The target is the copper chaperone PCu(A)C from Pseudoxanthomonas composti: MRGPRSRHGIMMNLREDEAMCVTNLVRLSLLTLVLSACSGAPPSSAGVEVTDAWIRASPSPVLAGYLTLTQHGDRPDRLRAITSPRFGRIEMHQVSHEGGVMRMRALPEGVTLPPGERVRFAPGANHLMLFDAKPAVQAGETVPLTLRFEQAPPRTIQVAVRPAG

The starting binder is a nanobody, numbered sequentially along its chain: QVQLQESGGGVVGPGGSLRLACAFSGRTSSPYVMAWFRQTPGEERDFVAAITSSGGSTSYGDFVEGRFTITRDNAKNTVNLQMNFLKPEDTADYYCAAGFDDGDLADFGYWGQGTQVTVSS

Predicted structure:
Amino acid sequence: MRGPRSRHGIMMNLREDEAMCVTNLVRLSLLTLVLSACSGAPPSSAGVEVTDAWIRASPSPVLAGYLTLTQHGDRPDRLRAITSPRFGRIEMHQVSHEGGVMRMRALPEGVTLPPGERVRFAPGANHLMLFDAKPAVQAGETVPLTLRFEQAPPRTIQVAVRPAG
Amino acid sequence: QVQLQESGGGVVGPGGSLRLACAFSGRTSSPYVMAWFRQTPGEERDFVAAITSSGGSTSYGDFVEGRFTITRDNAKNTVNLQMNFLKPEDTADYYCAAGFDDGDLADFGYWGQGTQVTVSS
């Protein structure tokens, strides 16, 4: 049992208490201020982390795309839309396996980003479908995608295009 | 192994119609995308049309100009291309292609043998 007994460290106590009153208050205040200042660095707490983003090359103007979103904020958000100057439209598609059958459907209202949960668009799972590439998109390129959220400001990420096979 | 079988090609006059079909077999999962391409000898394949596994999202090559319609029949594991108002420049071999998202096989990793469409002027 660790916690309760360390609170009884007051036993050396006049030195600790008086030094802790003055020195520990100052040091504890500085440590607390430093920790508060460190925890008060908010741009990543804007709250959505994007990882594992990539696009699969295709011989057609219809491509699949993938990414992972993690809402690090305390409140849910929603990815409403994705746009790019390289595509006529981008759709989010949900994949489910019902009774051994894969089903895929569009999510025109986007996807909810619950606090602390990973929301994955990945091979064998949910997909981004990127339509009407212009000009054609080739493996080795990097393509800008702008993610538009319900709450957070828009974010543009640079996404690698990987070979089809 | 996945196999794609095209049918419905043939000879028609200008302004005529044909309906191409593509059936897939050899896998229990549906492809996430199926497409039609066409090719004339000595040229690269041109994209004609694509449809997602949901059946609600389609894309067409610019030359289609609203004349072709791609549809899916999930019960029969088929994709169809209705081709209307055919022109001599639509003469080509038409190929069905399918993409399965299983890691190593990318979009349109599987192709059929093709079916010939001839629009004689």

All structures and effects on binding here are a model's informed guesses, not measurements.

## Mutant 1

What do T52->K in CDR2 and F108->W in CDR3 do together?

Prediction: Binding is much weaker, with no reliable pose. In the parent, T52 rests against target H93, M104 and F131, and F108 against target P59 and S60. A charge or a larger ring may fit poorly, but neither is tested alone.

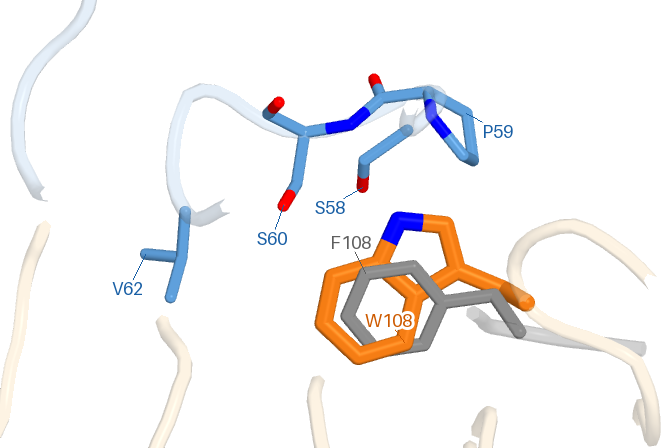
F108->W overlaid on the parent's pose near target P59 and S60, with the old side chain gray, the new one orange and target residues blue. Here and below, any dashes link polar atoms that lie close in one sampled model; the description keeps to bonds found in a majority of the models.

## Mutant 2

How does the binder fare with Y32->W in CDR1 and S59->F in CDR2?

Prediction: The calculation strongly disfavors the pair and leaves the pose uncertain. Y32 lies against target A64, M104 and M129, where tryptophan needs more room. Phenylalanine cannot make S59's hydrogen bond to target D132. Either could be responsible.

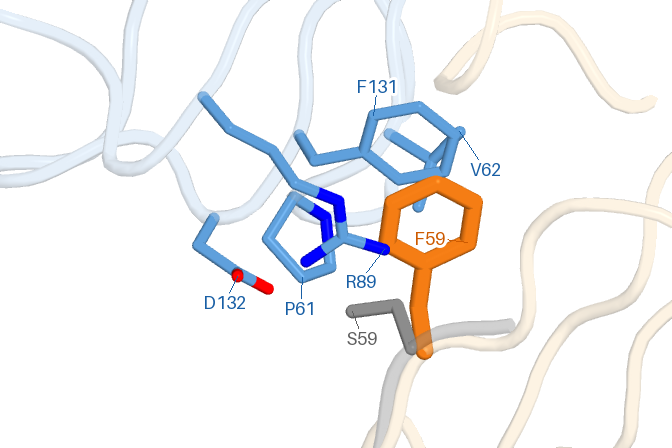
S59->F overlaid on the parent's pose near target F131 and D132.

## Mutant 3

What about T52->Y alone?

Prediction: The mutation is deleterious, and no dependable pose emerges. The space beside target H93, M104 and F131 probably suits small threonine better than a bulky ring.

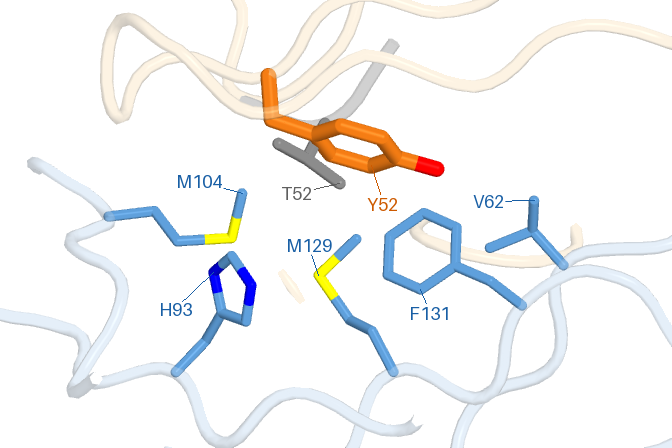
T52->Y near target H93, M104 and F131.

## Mutant 4

What follows from Y32->Q with G103->Q in CDR3?

Prediction: Binding is stronger, and this mutant becomes the parent. Q32 keeps tyrosine's contacts with target M104 and M129, gives up A64, and hydrogen-bonds to H127. Q103 reaches target P123, where glycine had no stable contact. As the pose shifts, binder D102 gains hydrogen bonds to target Y66 and the G124 backbone. These polar links may explain the gain, which belongs to the pair.

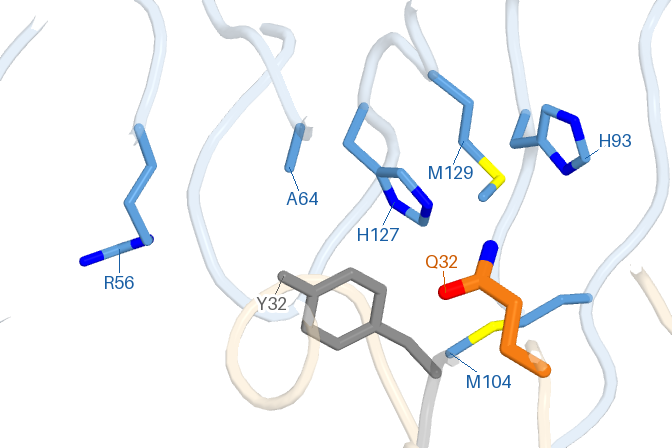
Y32->Q near target M104, H127 and M129.

## Mutant 5

How do L105->I and F108->L, both in CDR3, compare with the new parent?

Prediction: They greatly diminish binding, leaving no trustworthy pose. L105 sits against target A64 and makes a backbone hydrogen bond to S58, while F108 only grazes target P59 and S60. Both replacements are hydrophobic too, so shape may be the problem.

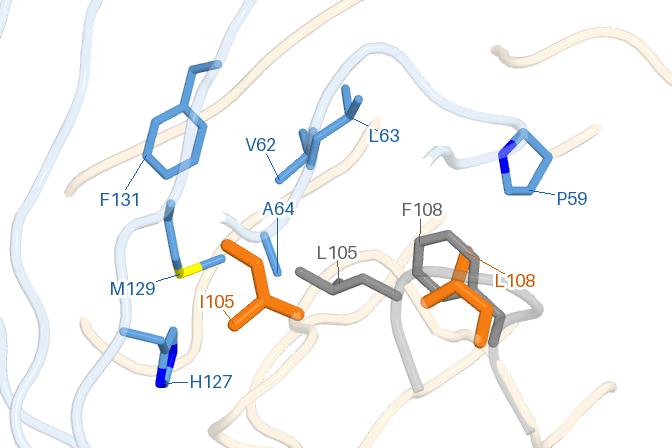
L105->I and F108->L overlaid on the parent's pose near target P59 and A64.

## Mutant 6

What does L105->F do?

Prediction: It is disfavored. The ring keeps target A64 and adds H127 and M129, but the backbone bond to target S58 passes to binder A106, which leaves target A164. The loop's rearrangement may cost more than the added packing returns.

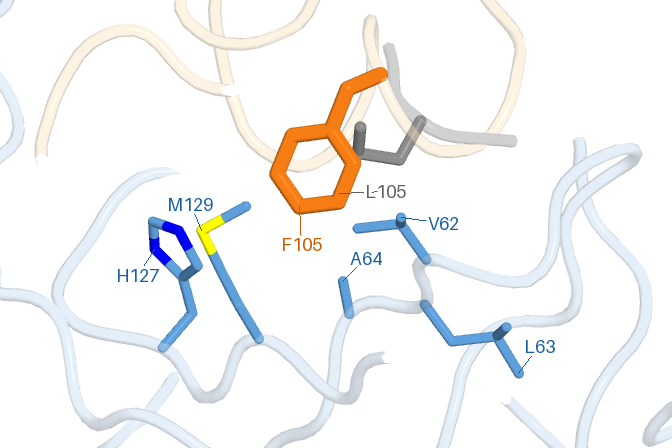
L105->F near target A64, H127 and M129.

## Mutant 7

And its CDR3 neighbor, A106->L?

Prediction: The mutation is neutral, so the parent stays. Alanine touches target R56 and A164, whereas leucine covers the hydrophobic V62, L63, A64 and M129 and bonds through its backbone to S58. The pose shifts and binder D102 loses target Y66, so gains and losses may cancel.

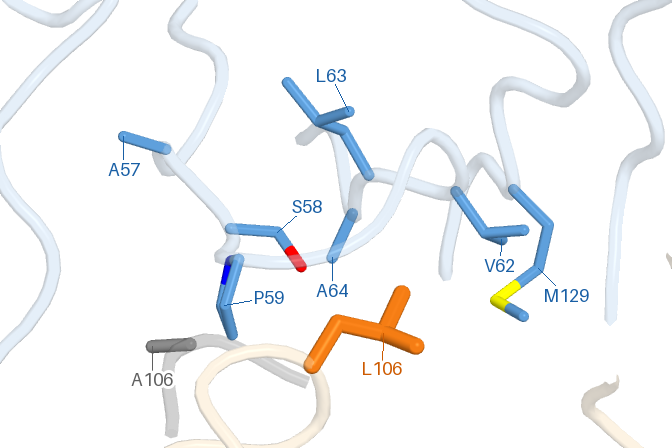
A106->L near target V62, L63, A64 and M129.

## Mutant 8

What if S59->T accompanies L105->F?

Prediction: Binding is far weaker. T59 retains the hydrogen bond to target D132 and adds contact with F131, while F105 sits as in mutant 6. The steeper loss suggests that threonine adds a cost, though its contacts do not show why.

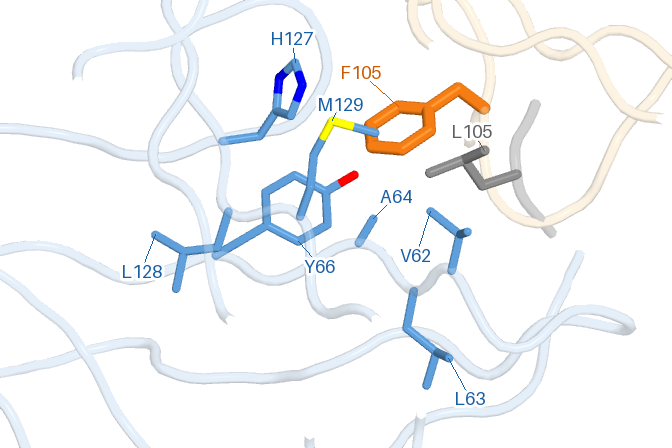
L105->F near target A64, Y66, H127 and M129.

## Mutant 9

What comes of A50->I in CDR2 with D107->N in CDR3?

Prediction: The pair boosts binding and is carried forward. I50 meets target V62, which alanine scarcely reaches, plausibly filling a hydrophobic gap. N107 removes a negative charge and trades a glancing contact with target P59 for others with A164 and G165. Their separate contributions are unknown.

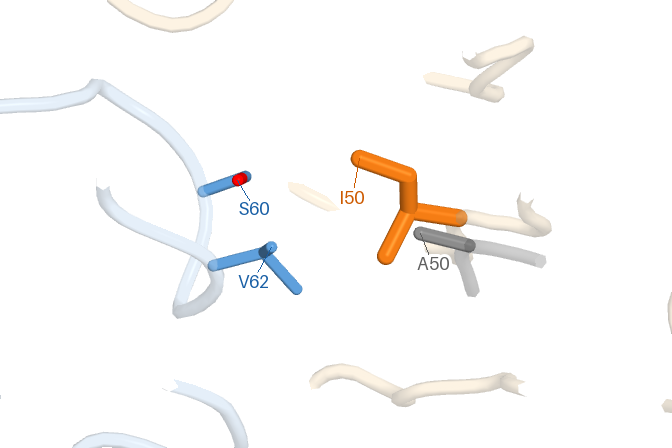
A50->I near target S60 and V62.

## Mutant 10

How does A106->L behave in this parent?

Prediction: Here it is beneficial and is kept. Leucine again leaves alanine's partners, target R56 and A164, for V62, L63, A64, M129 and the backbone bond to S58. Binder S54 also gains a hydrogen bond to target H93. Since this mutation was neutral earlier, its value appears to depend on I50, N107 or both.

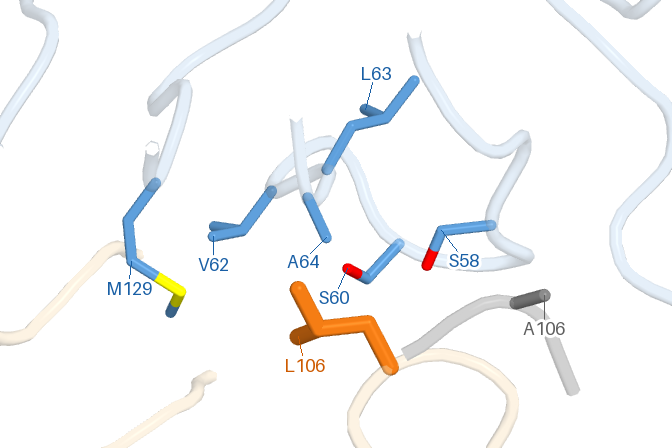
A106->L near target V62, L63, A64 and M129, with the old binder overlaid on the new pose.

## Mutant 11

What is the effect of Q32->Y with S54->L in CDR2?

Prediction: Binding is weaker. Q32 now hydrogen-bonds to the backbone of target M102 and M104, and S54 to target H93 and the M104 backbone. The replacements offer only packing, Y32 with target M102 and L54 with M104 and R105. Losing hydrogen bonds at both positions may be the cost.

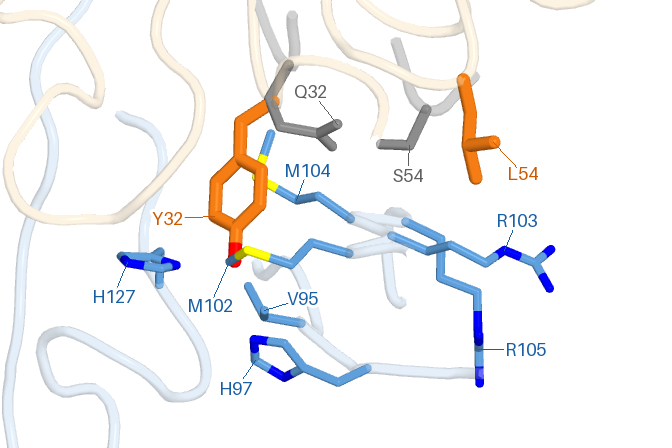
S54->L and Q32->Y near target M102, M104 and R105.

## Mutant 12

What about S54->M alone?

Prediction: Binding is essentially unchanged, and the parent stays. Methionine drops serine's hydrogen bonds but still touches target M104, which binder T52 now also reaches. Those bonds seem dispensable, at least when packing replaces them.

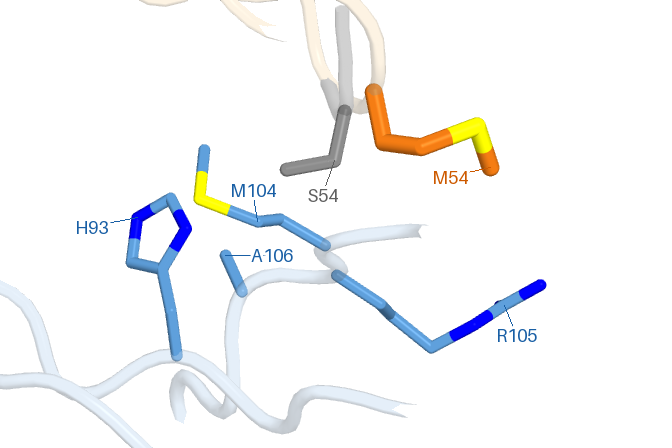
S54->M near target H93, M104 and R105.

## Mutant 13

How do V33->S in CDR1 and S57->L in CDR2 fare?

Prediction: The pair is highly deleterious, with no credible pose. V33 only brushes target M104 but may support its own loop. S57 lies against target F131 and hydrogen-bonds to E91, which leucine's side chain cannot do. Either change could matter.

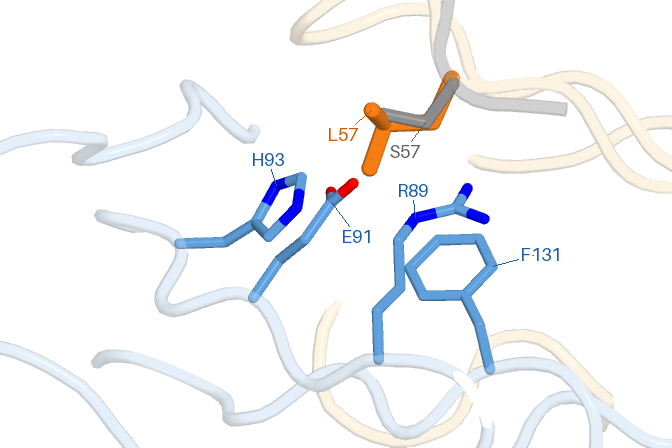
S57->L overlaid on the parent's pose near target E91 and F131.

## Mutant 14

What happens with S29->G in CDR1 and S59->R?

Prediction: Binding falls sharply. Glycine loses serine's contact with target V101. R59 forms a salt bridge with target D132 and touches V62 and F131, but approaches the positive R89, and binder T58 loses its backbone bond to that residue. Repulsion may outweigh the salt bridge.

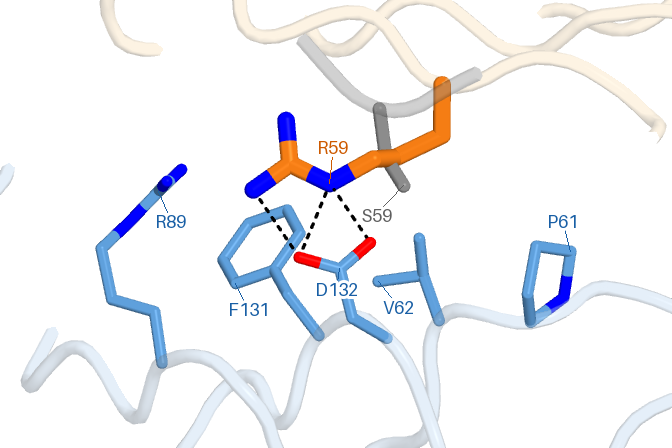
S59->R near target R89, F131 and D132.

## Mutant 15

And S29->G with S59->I?

Prediction: The calculation disfavors this pair, though less severely. Target V101 is again lost, and the binder takes a different pose, with I59 against target H93, M129 and F131 instead of bonding to D132. Arginine thus seems costlier than isoleucine, while glycine's share remains unknown.

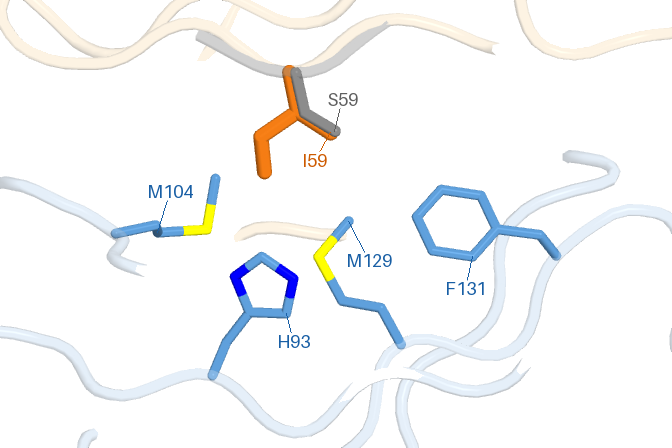
S59->I near target H93, M129 and F131, with the old binder overlaid on the new pose.

## Mutant 16

What does D102->H do in CDR3?

Prediction: It is neutral and is not kept. Histidine retains the backbone bond to target R56 and contact with P123, but loses aspartate's hydrogen bonds to H127 and the G124 backbone. New packing, including binder T52 against target M104 and M129, may compensate.

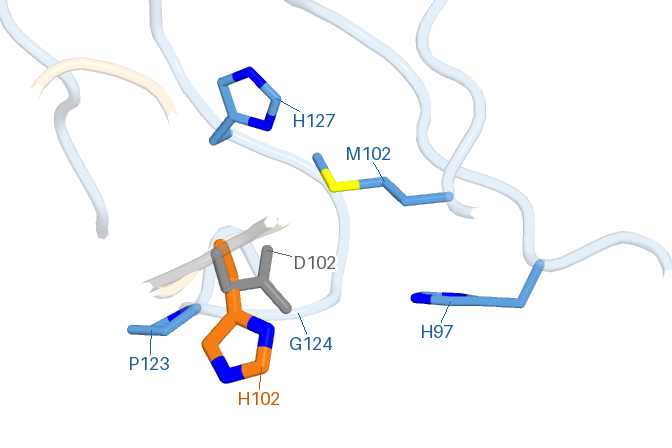
D102->H near target P123, G124 and H127.

## Mutant 17

How does L106->I compare?

Prediction: It diminishes binding. Isoleucine keeps the backbone bond to target S58 and touches L63 and A64, but no longer reaches V62 or M129. Branching nearer the backbone probably keeps it from covering the whole patch.

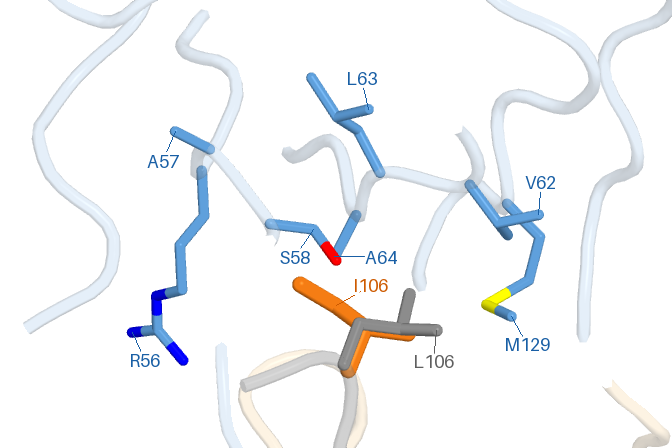
L106->I near target V62, L63, A64 and M129.

## Mutant 18

What results from Q32->Y with T58->I in CDR2?

Prediction: Binding is about the same, so the parent stays. Y32 exchanges glutamine's hydrogen bonds for packing against target V95 and M102. I58 keeps threonine's bond to target R89, probably because it uses the backbone. Tyrosine at 32 thus seems tolerable in some combinations.

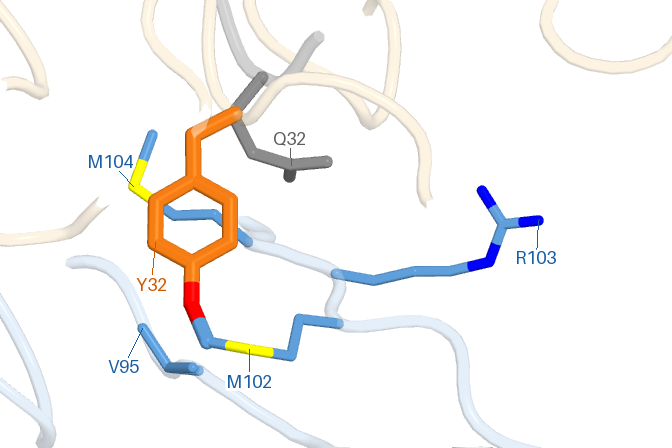
Q32->Y near target V95, M102 and M104.

## The resulting design

The best design is mutant 10, carrying Y32->Q, A50->I, G103->Q, A106->L and D107->N. It has a confidently modelled interface and far stronger predicted binding than the start.

Its sequence is: QVQLQESGGGVVGPGGSLRLACAFSGRTSSPQVMAWFRQTPGEERDFVAIITSSGGSTSYGDFVEGRFTITRDNAKNTVNLQMNFLKPEDTADYYCAAGFDDQDLLNFGYWGQGTQVTVSS

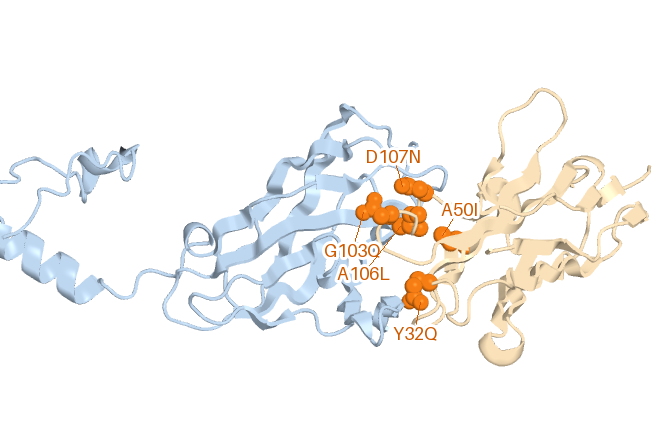
The final complex, with the target pale blue, the binder pale orange and side chains that differ from the start as orange spheres.

## What this target wants

The predictions favor hydrophobic side chains of the right shape on target V62, L63, A64 and M129. Leucine at binder position 106 covers this patch better than isoleucine, and beats alanine once I50 and N107 are present. I50 touches target V62, and N107 bonds to the A164 backbone. Binder L105 lies against target M102 and M104, while framework F37 and F47, with F108, cover the target's P59 to P61 loop.

Around this core, the favored design uses polar residues. Binder Q32 bonds to the backbone of target M102 and M104, and D102 to target R56, G124 and H127. The small S57 and S59 pair with the target's acidic E91 and D132, while T58's backbone holds R89. Binder positions 32, 54, 58 and 102 accept some substitutions, without predicted gain.

The calculations argue against tyrosine at 52 and phenylalanine at 105. Every mutant replacing S57, S59 or F108 is also disfavored, though each carries a second mutation. Positive charge near target R89 looks especially risky, even when it brings a salt bridge.